# Fitting an antibody Fv to a glutathione S-transferase domain protein

Target, a glutathione S-transferase domain protein: MAEPIFHCSLLTDWQAAQAAGEYTISTRGRTLAQEGFIHASYAGQVDGVRRRFYADVTEPMVLLRIDPDRLGVPVVPESPPGVDELFPHIYGPVPVTAVVAVTELDPM

Starting Fv: VH: EVTLKESGPALVKPTQTLTLTCTFSGFSQSISRISAGWIRQPPGKALEWLANIMVFLDKYYNPSLKNRLTISKDTSKNQVVLTMTNMDPVDTATYYCARIYNGVFYVWGQGTMVTVSS VL: DIQMTQSPSSLSASVGDRVTITCLASEDIDGRLAWYQQKPGKAPKLLIYAADFLLSGVPSRFSGSGSGTDYTLTISSLQPEDFATYYCQQAYSDHSTFGGGTKVEIK

Computed backbone of the complex, before any changes:
Amino acid sequence: MAEPIFHCSLLTDWQAAQAAGEYTISTRGRTLAQEGFIHASYAGQVDGVRRRFYADVTEPMVLLRIDPDRLGVPVVPESPPGVDELFPHIYGPVPVTAVVAVTELDPM
Amino acid sequence: EVTLKESGPALVKPTQTLTLTCTFSGFSQSISRISAGWIRQPPGKALEWLANIMVFLDKYYNPSLKNRLTISKDTSKNQVVLTMTNMDPVDTATYYCARIYNGVFYVWGQGTMVTVSS
Amino acid sequence: DIQMTQSPSSLSASVGDRVTITCLASEDIDGRLAWYQQKPGKAPKLLIYAADFLLSGVPSRFSGSGSGTDYTLTISSLQPEDFATYYCQQAYSDHSTFGGGTKVEIK
Repeated sequence: MAEPIFHCSLLTDWQAAQAAGEYTISTRGRTLAQEGFIHASYAGQVDGVRRRFYADVTEPMVLLRIDPDRLGVPVVPESPPGVDELFPHIYGPVPVTAVVAVTELDPM
Repeated sequence: EVTLKESGPALVKPTQTLTLTCTFSGFSQSISRISAGWIRQPPGKALEWLANIMVFLDKYYNPSLKNRLTISKDTSKNQVVLTMTNMDPVDTATYYCARIYNGVFYVWGQGTMVTVSS
Repeated sequence: DIQMTQSPSSLSASVGDRVTITCLASEDIDGRLAWYQQKPGKAPKLLIYAADFLLSGVPSRFSGSGSGTDYTLTISSLQPEDFATYYCQQAYSDHSTFGGGTKVEIK
């Protein structure tokens, strides 16, 4: 089993994905189609992503734990512009069956 | 390191169709996972966005150019192609291609100057 | 489409001066603002994205700030190599738009 990867999501986006059968939100305010991949994190990167990009979010949020073996699409480690660190980028929709755990996130 | 290079005619006549090619090099995979766009700059004027093509081939065009634009990928040649119809002298500009991340143009080609005149 | 109003259109300053360039979006762009530097005859170069994220290799005298509709690029101590035109760009909508540019001249 591959190491899990994580995605910070609005609760409402996750609920919409459960109804649709797949998750297609890339990051806050951008879809998979608009970005070209879904932003994800390794376990040690989650807190940094929350602080940098989600600290001001007051809507309920969840952390999606994703099993890469269930995705059926590539997960590519890539660096954002100006960053040395690699982040997993998911090049396709995430089937809800690939989400193996959902954890509520307290507001920061 | 990925580099981009624009190519196409330096001179076109009014009413002709311009075809520009952006060639990607410096990586071992195809451009299938690359989002790219085109931006132009008339001499002495501001940057103007033209078109984007995303990883899954969603396409976005500057609405002020009235369907004159077509953007496509040729993954076999590692190229992104822009076609602009009905060229006019006001379209004289340097044309840039650029790689997109999170809506931002973070790697640019050197640009190619296109002059539209009789 | 989202219109970007950049000011001033040009400015002259001395080496060591603090320079401030502003960019006003016609609607809330949620911090999705980039700044580019362009020197004569060259392609633009990305300096800052996400309003305040400075790319590696960009001197620390450059900083970005702002939220909502109002954004600012600051050069804390202007250097001779900072002579250039600066552009803002919103990365919020599918239809990118640039500001009109600010030409910075060294006295």

H: and L: mark the binder's heavy and light chains, and unprefixed residues belong to the target. Numbering is sequential along each chain.

The site is mostly loops. It offers polar groups at Arg28, Arg30, Gln34, Glu35, His39 and Arg52, and packing surfaces at Phe37, Pro80, Pro81 and Tyr91. All structures and binding effects here are computed, not measured. Each step modifies the working design, the best so far.

## Step 1

Q: Does H:Met54→Ile/H:Tyr101→Ile/H:Gly103→Glu enhance binding?

A: No, predicted binding falls sharply. In CDR-H3, H:Tyr101 lies against Phe37, His39, Pro80 and Pro81, while the other two residues only graze the target. Losing that broad ring may be costly, but the variant has no reliable pose to inspect.

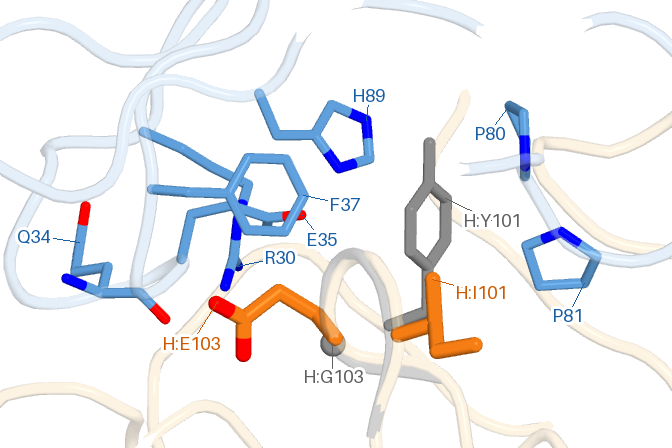
H:Tyr101→Ile/H:Gly103→Glu overlaid on the earlier pose near Arg30, Glu35, Phe37 and Pro81, with old side chains gray, new ones orange and target residues blue. These views use one predicted model apiece and draw its polar contacts as dashes; the text goes by what most predictions agree on, which may be fewer bonds.

## Step 2

Q: Could H:Arg33→Thr/H:Val55→Ser/L:Asp94→His cost the binder some grip?

A: Yes, the predicted grip loosens greatly. H:Arg33 and H:Val55 both rest on Tyr91, and L:Asp94 hydrogen-bonds to Gln34. Smaller side chains might leave Tyr91 poorly covered, though the variant's placement is uncertain.

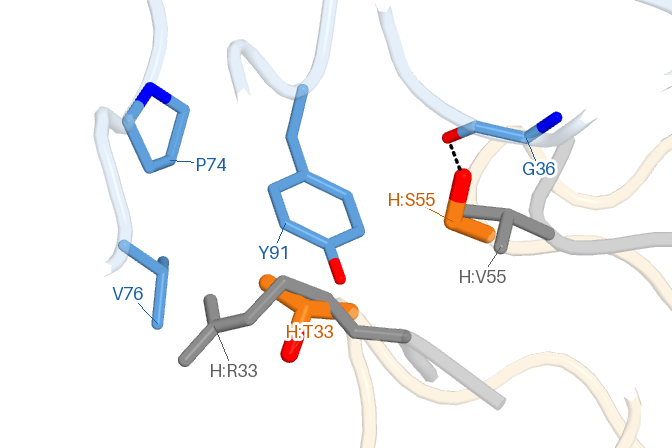
H:Arg33→Thr/H:Val55→Ser beside Gly36, Pro74, Val76 and Tyr91.

## Step 3

Q: Is binding better after H:Tyr60→Ile/H:Asn102→Arg, or not?

A: It is predicted to be worse. H:Arg102 reaches His39 and the target's Phe53 but gives up asparagine's hydrogen bond to Arg30, whose positive charge may make it a poor neighbour. H:Ile60 loses a faint contact, and packing by L:Arg32 and L:Tyr49 also slips.

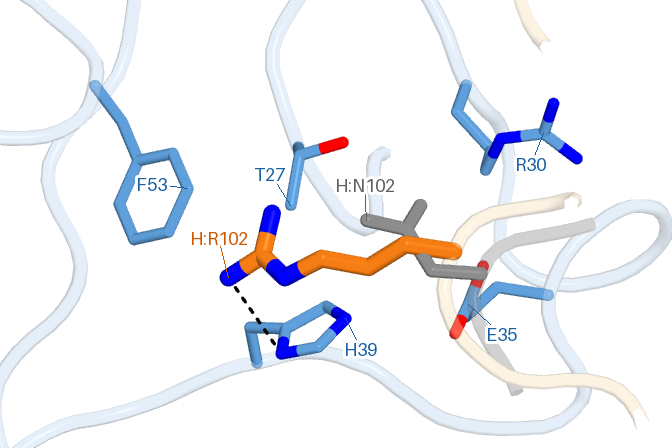
H:Asn102→Arg among Arg30, Glu35, His39 and Phe53.

## Step 4

Q: What would you predict for target engagement after H:Tyr60→Asn/L:Phe53→Tyr?

A: Probably weaker engagement in the model. L:Tyr53 keeps the Val83 contact and adds Arg52, while H:Asn60 loses only a light touch on Ala33 and Gln34. The contacts do not explain the decline.

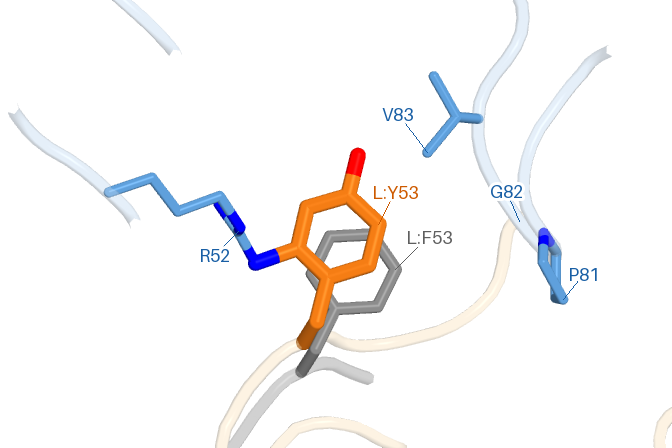
L:Phe53→Tyr near Arg52, Pro81 and Val83.

## Step 5

Q: Would H:Arg33→Ala/L:Ser56→Leu/L:Asp94→Glu hurt how this binder sticks?

A: Yes, it is predicted to hurt badly, and no dependable pose emerges. Alanine probably cannot match arginine's reach to Val76 and Tyr91, and the longer glutamate may misplace the hydrogen bond to Gln34. The original L:Ser56 only skims Gly82.

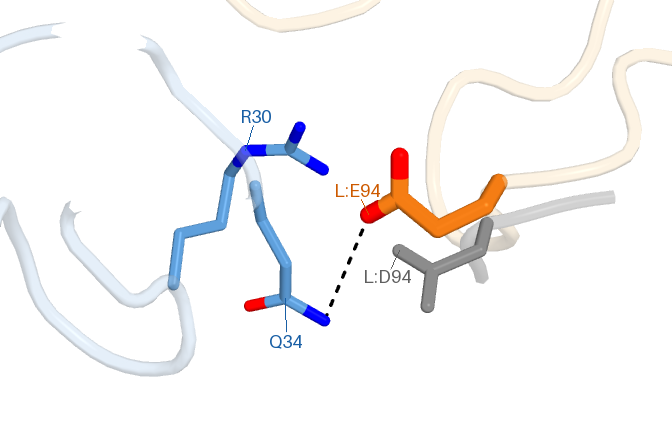
L:Asp94→Glu beside Arg30 and Gln34.

## Step 6

Q: Would H:Val55→Thr/L:Asp52→Ser be a step backward?

A: Yes, modelled binding worsens. Threonine preserves valine's packing on Gly36 and Tyr91 and adds a hydrogen bond to the Gly36 backbone. However, serine forfeits the Arg52 salt bridge and L:Tyr49 stops packing against Pro81, losses that plausibly outweigh the gain.

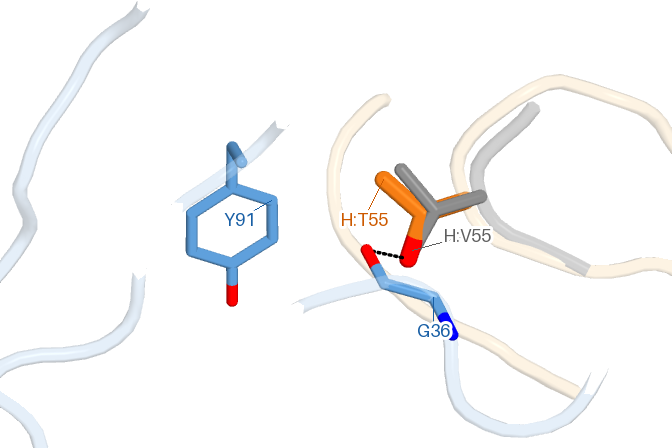
H:Val55→Thr next to Gly36 and Tyr91.

## Step 7

Q: Does H:Asn102→Asp/H:Gly103→Gln enhance binding?

A: Yes, predicted binding improves, and both substitutions enter the working design. H:Asp102 adds a hydrogen bond to His39, despite the nearby negative Glu35. Where glycine hardly made contact, H:Gln103 leans on Arg30 and bonds to the Gln34 backbone. L:Tyr92 also gains a backbone hydrogen bond with Arg30. Either substitution could be responsible.

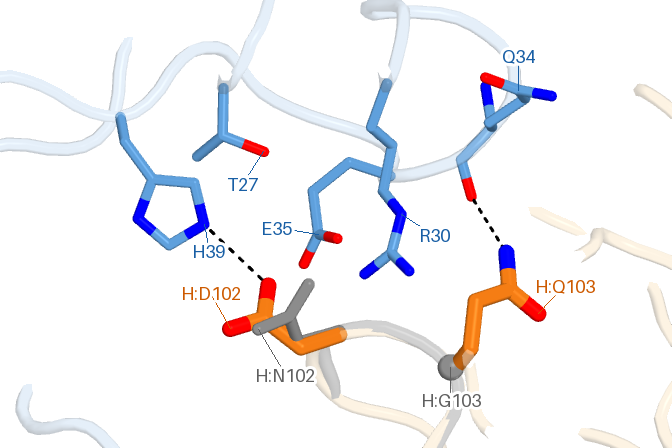
H:Asn102→Asp/H:Gly103→Gln among Arg30, Gln34, Glu35 and His39.

## Step 8

Q: Could H:Arg33→Trp/H:Gln103→Lys cost the binder some grip?

A: Yes, the computed grip is far looser, with no trustworthy pose. Rigid tryptophan may not fit where flexible arginine lies along Pro74, Val76 and Tyr91. Lysine would also bring a positive charge to where neutral glutamine meets Arg30.

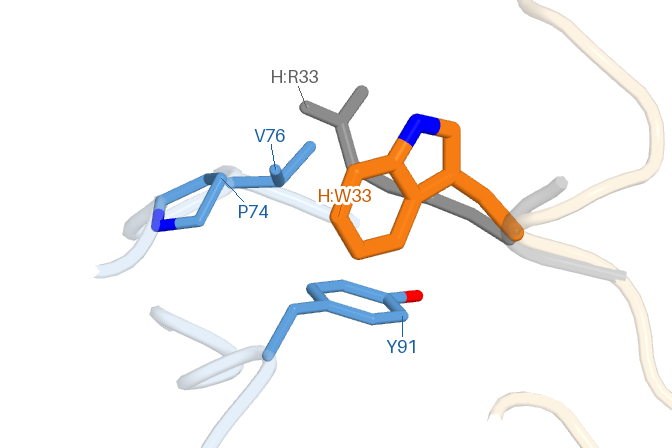
H:Arg33→Trp overlaid on the earlier pose near Pro74, Val76 and Tyr91.

## Step 9

Q: Is binding better after H:Arg33→Leu/L:Arg32→Asp, or not?

A: No, the prediction is worse. L:Asp32 turns a like-charge pairing with Arg30 into a salt bridge but loses the hydrogen bond to the Arg28 backbone. H:Leu33 keeps only Tyr91, and H:Gln103 and L:Tyr92 lose interactions with Arg30. The bridge apparently cannot repay all this.

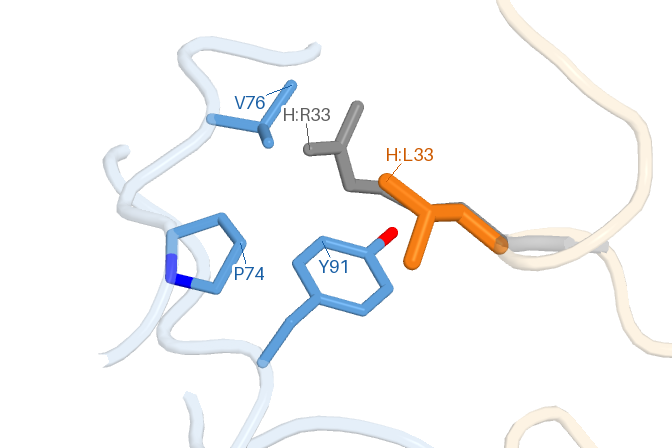
H:Arg33→Leu beside Pro74, Val76 and Tyr91.

## Step 10

Q: What would you predict for target engagement after H:Phe56→Tyr/H:Tyr101→Ser?

A: Much weaker engagement is expected, and the pose is unresolved. Serine removes the ring that spans Phe37, His39, Pro80 and Pro81. The hydroxyl added at H:56 may also sit poorly where phenylalanine meets Leu32, Gly36 and Tyr91.

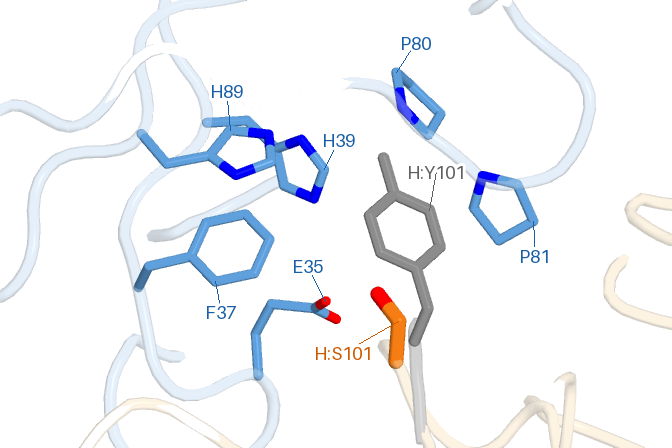
H:Tyr101→Ser overlaid on the earlier pose near Phe37, His39, Pro80 and Pro81.

## Step 11

Q: Would H:Arg33→Leu/H:Asp102→His hurt how this binder sticks?

A: Yes, it is predicted to hurt severely. Leucine again retains only Tyr91. Histidine bonds to Glu35 and rests against His39, but aspartate's hydrogen bonds with Arg30 and His39 vanish, as does the salt bridge from L:Asp30 to Arg28. The bulkier ring may shift the interface.

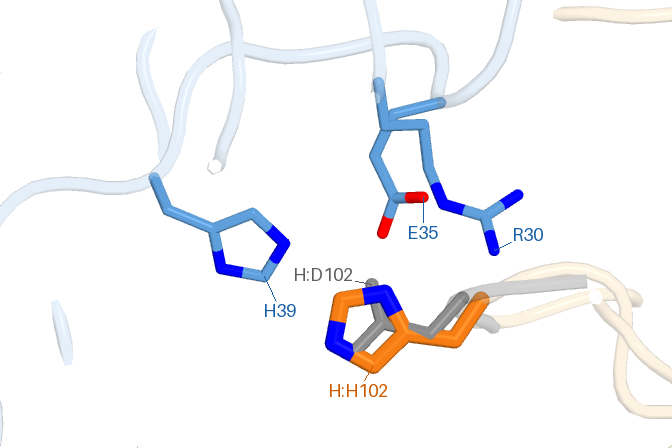
H:Asp102→His among Arg30, Glu35 and His39.

## Step 12

Q: Would H:Gln103→Asp/L:Tyr92→Glu be a step backward?

A: Yes, predicted binding worsens greatly. H:Asp103 gains a salt bridge to Arg30 but drops the bond to Gln34, while L:92 and H:Asp102 lose their backbone hydrogen bonds with Arg30. Hydrogen-bond geometry seems to matter more here than opposite charge.

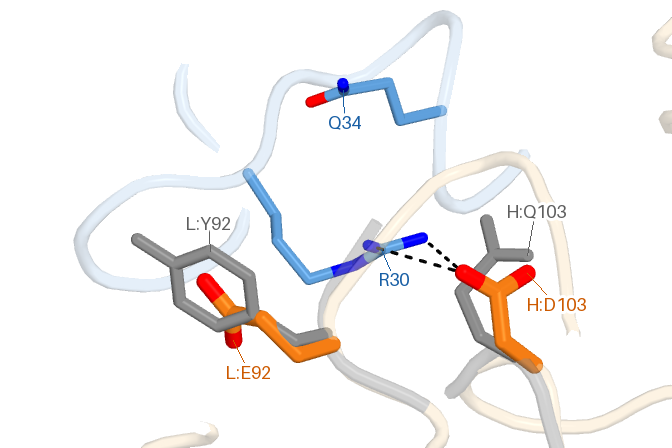
H:Gln103→Asp/L:Tyr92→Glu beside Arg30 and Gln34.

## Step 13

Q: Does H:Asp102→Ser/L:Phe53→Ile enhance binding?

A: Yes, computed binding improves, and both substitutions carry forward. Serine gives up aspartate's bonds with Arg30 and His39 but hydrogen-bonds to Glu35 without bringing a like charge. L:Ile53 only brushes Val83, where phenylalanine sat more firmly. Relief of repulsion is a plausible cause, though neither change is tested alone.

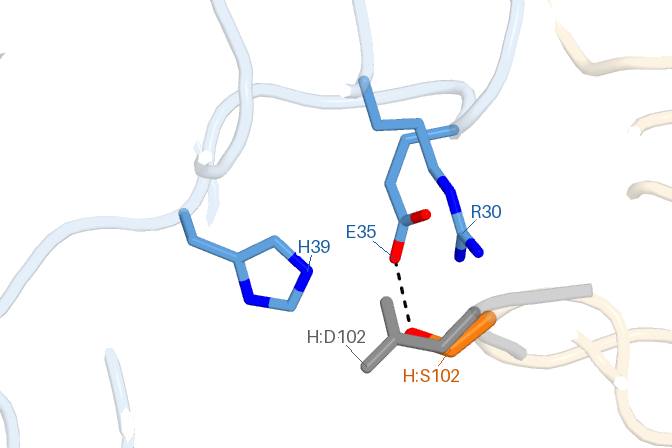
H:Asp102→Ser among Arg30, Glu35 and His39.

## Step 14

Q: Could H:Arg33→Leu/H:Ser102→Glu cost the binder some grip?

A: Yes, the modelled grip loosens. Leucine preserves the contact with Tyr91, arginine's only packing partner in this working design. Glutamate bonds to His39 but replaces serine's hydrogen bond to Glu35 with a like-charge pairing, which may contribute to the loss.

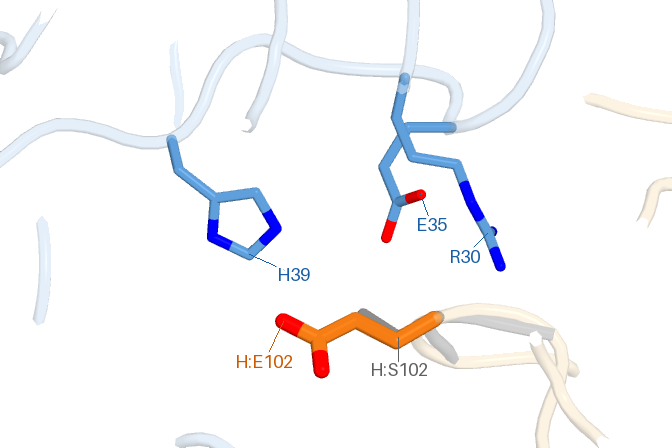
H:Ser102→Glu near Arg30, Glu35 and His39.

## Step 15

Q: Is binding better after H:Arg33→Glu/H:Ser102→Asp, or not?

A: It is predicted to be far worse. H:Glu33 scarcely reaches Tyr91, and H:Asp102 restores both the His39 bond and the negative charge beside Glu35. An earlier working design tolerates that aspartate, so the change at H:33 probably shares the blame.

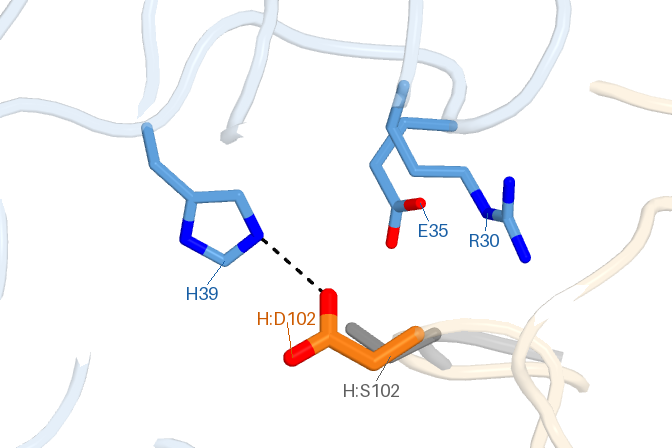
H:Ser102→Asp near Arg30, Glu35 and His39.

## Step 16

Q: What would you predict for target engagement after H:Gln29→Leu/H:Gln103→Tyr/L:Tyr49→Trp?

A: Stronger engagement is expected, and all three substitutions are kept. H:Tyr103 trades the Gln34 backbone bond for packing against Arg30 and Gln34. In the framework, L:Trp49 retains tyrosine's packing and hydrogen bond at Pro81 and extends to Pro80. H:Tyr101 picks up His89, although H:Asp58 and L:Asp94 lose some packing. Neither residue at H:29 makes lasting contact, so the new rings are the likelier contributors.

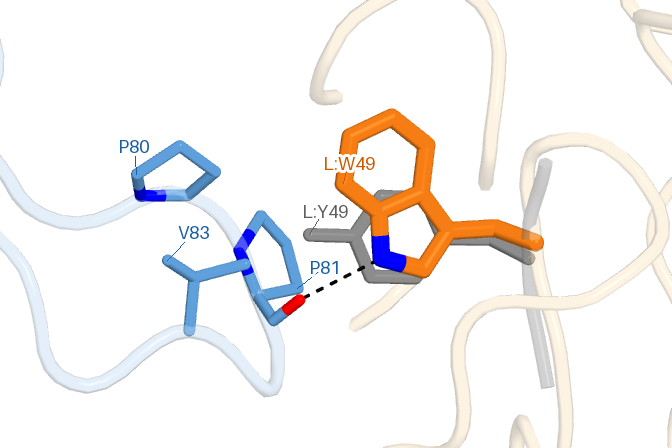
L:Tyr49→Trp beside Pro80, Pro81 and Val83.

## What this target wants

The best design overall comes from step 16: VH: EVTLKESGPALVKPTQTLTLTCTFSGFSLSISRISAGWIRQPPGKALEWLANIMVFLDKYYNPSLKNRLTISKDTSKNQVVLTMTNMDPVDTATYYCARIYSYVFYVWGQGTMVTVSS VL: DIQMTQSPSSLSASVGDRVTITCLASEDIDGRLAWYQQKPGKAPKLLIWAADILLSGVPSRFSGSGSGTDYTLTISSLQPEDFATYYCQQAYSDHSTFGGGTKVEIK

It differs from the start by H:Gln29→Leu/H:Asn102→Ser/H:Gly103→Tyr/L:Tyr49→Trp/L:Phe53→Ile and is predicted to bind far better, with a confidently modelled interface.

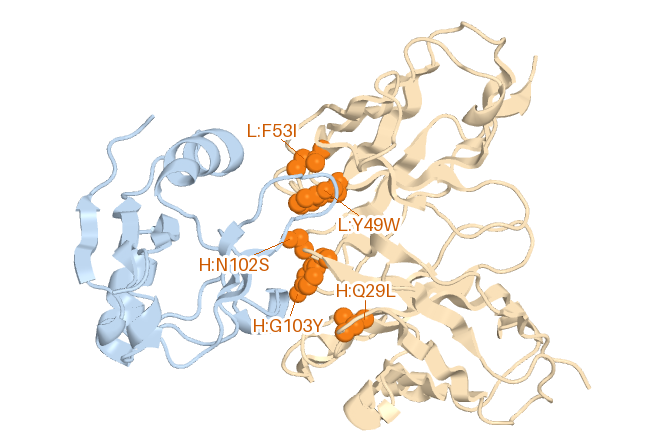
The final complex, with the target pale blue, the binder pale orange and side chains that differ from the start as orange spheres.

Because substitutions always come in groups, preferences at single positions are inferences. The predictions favor aromatic cover around Pro80 and Pro81, supplied by H:Tyr101, H:Tyr106 and L:Trp49. Around Tyr91 they favor nonpolar H:Val55 and H:Phe56 with the long side chain of H:Arg33, whose replacement always accompanies a decline.

Near Arg30, Gln34 and Glu35, they favor a small, neutral hydrogen-bonding residue at H:102 and a larger uncharged one at H:103. They also favor keeping the salt bridges from L:Asp30 to Arg28 and L:Asp52 to Arg52, and the hydrogen bonds from L:Arg32 to the Arg28 backbone, L:Ala91 to Arg30 and L:Asp94 to Gln34.

The predictions argue against removing the ring at H:101, adding bulk at H:102, putting either charge at H:103, or gaining a salt bridge to Arg30 at the expense of existing backbone hydrogen bonds.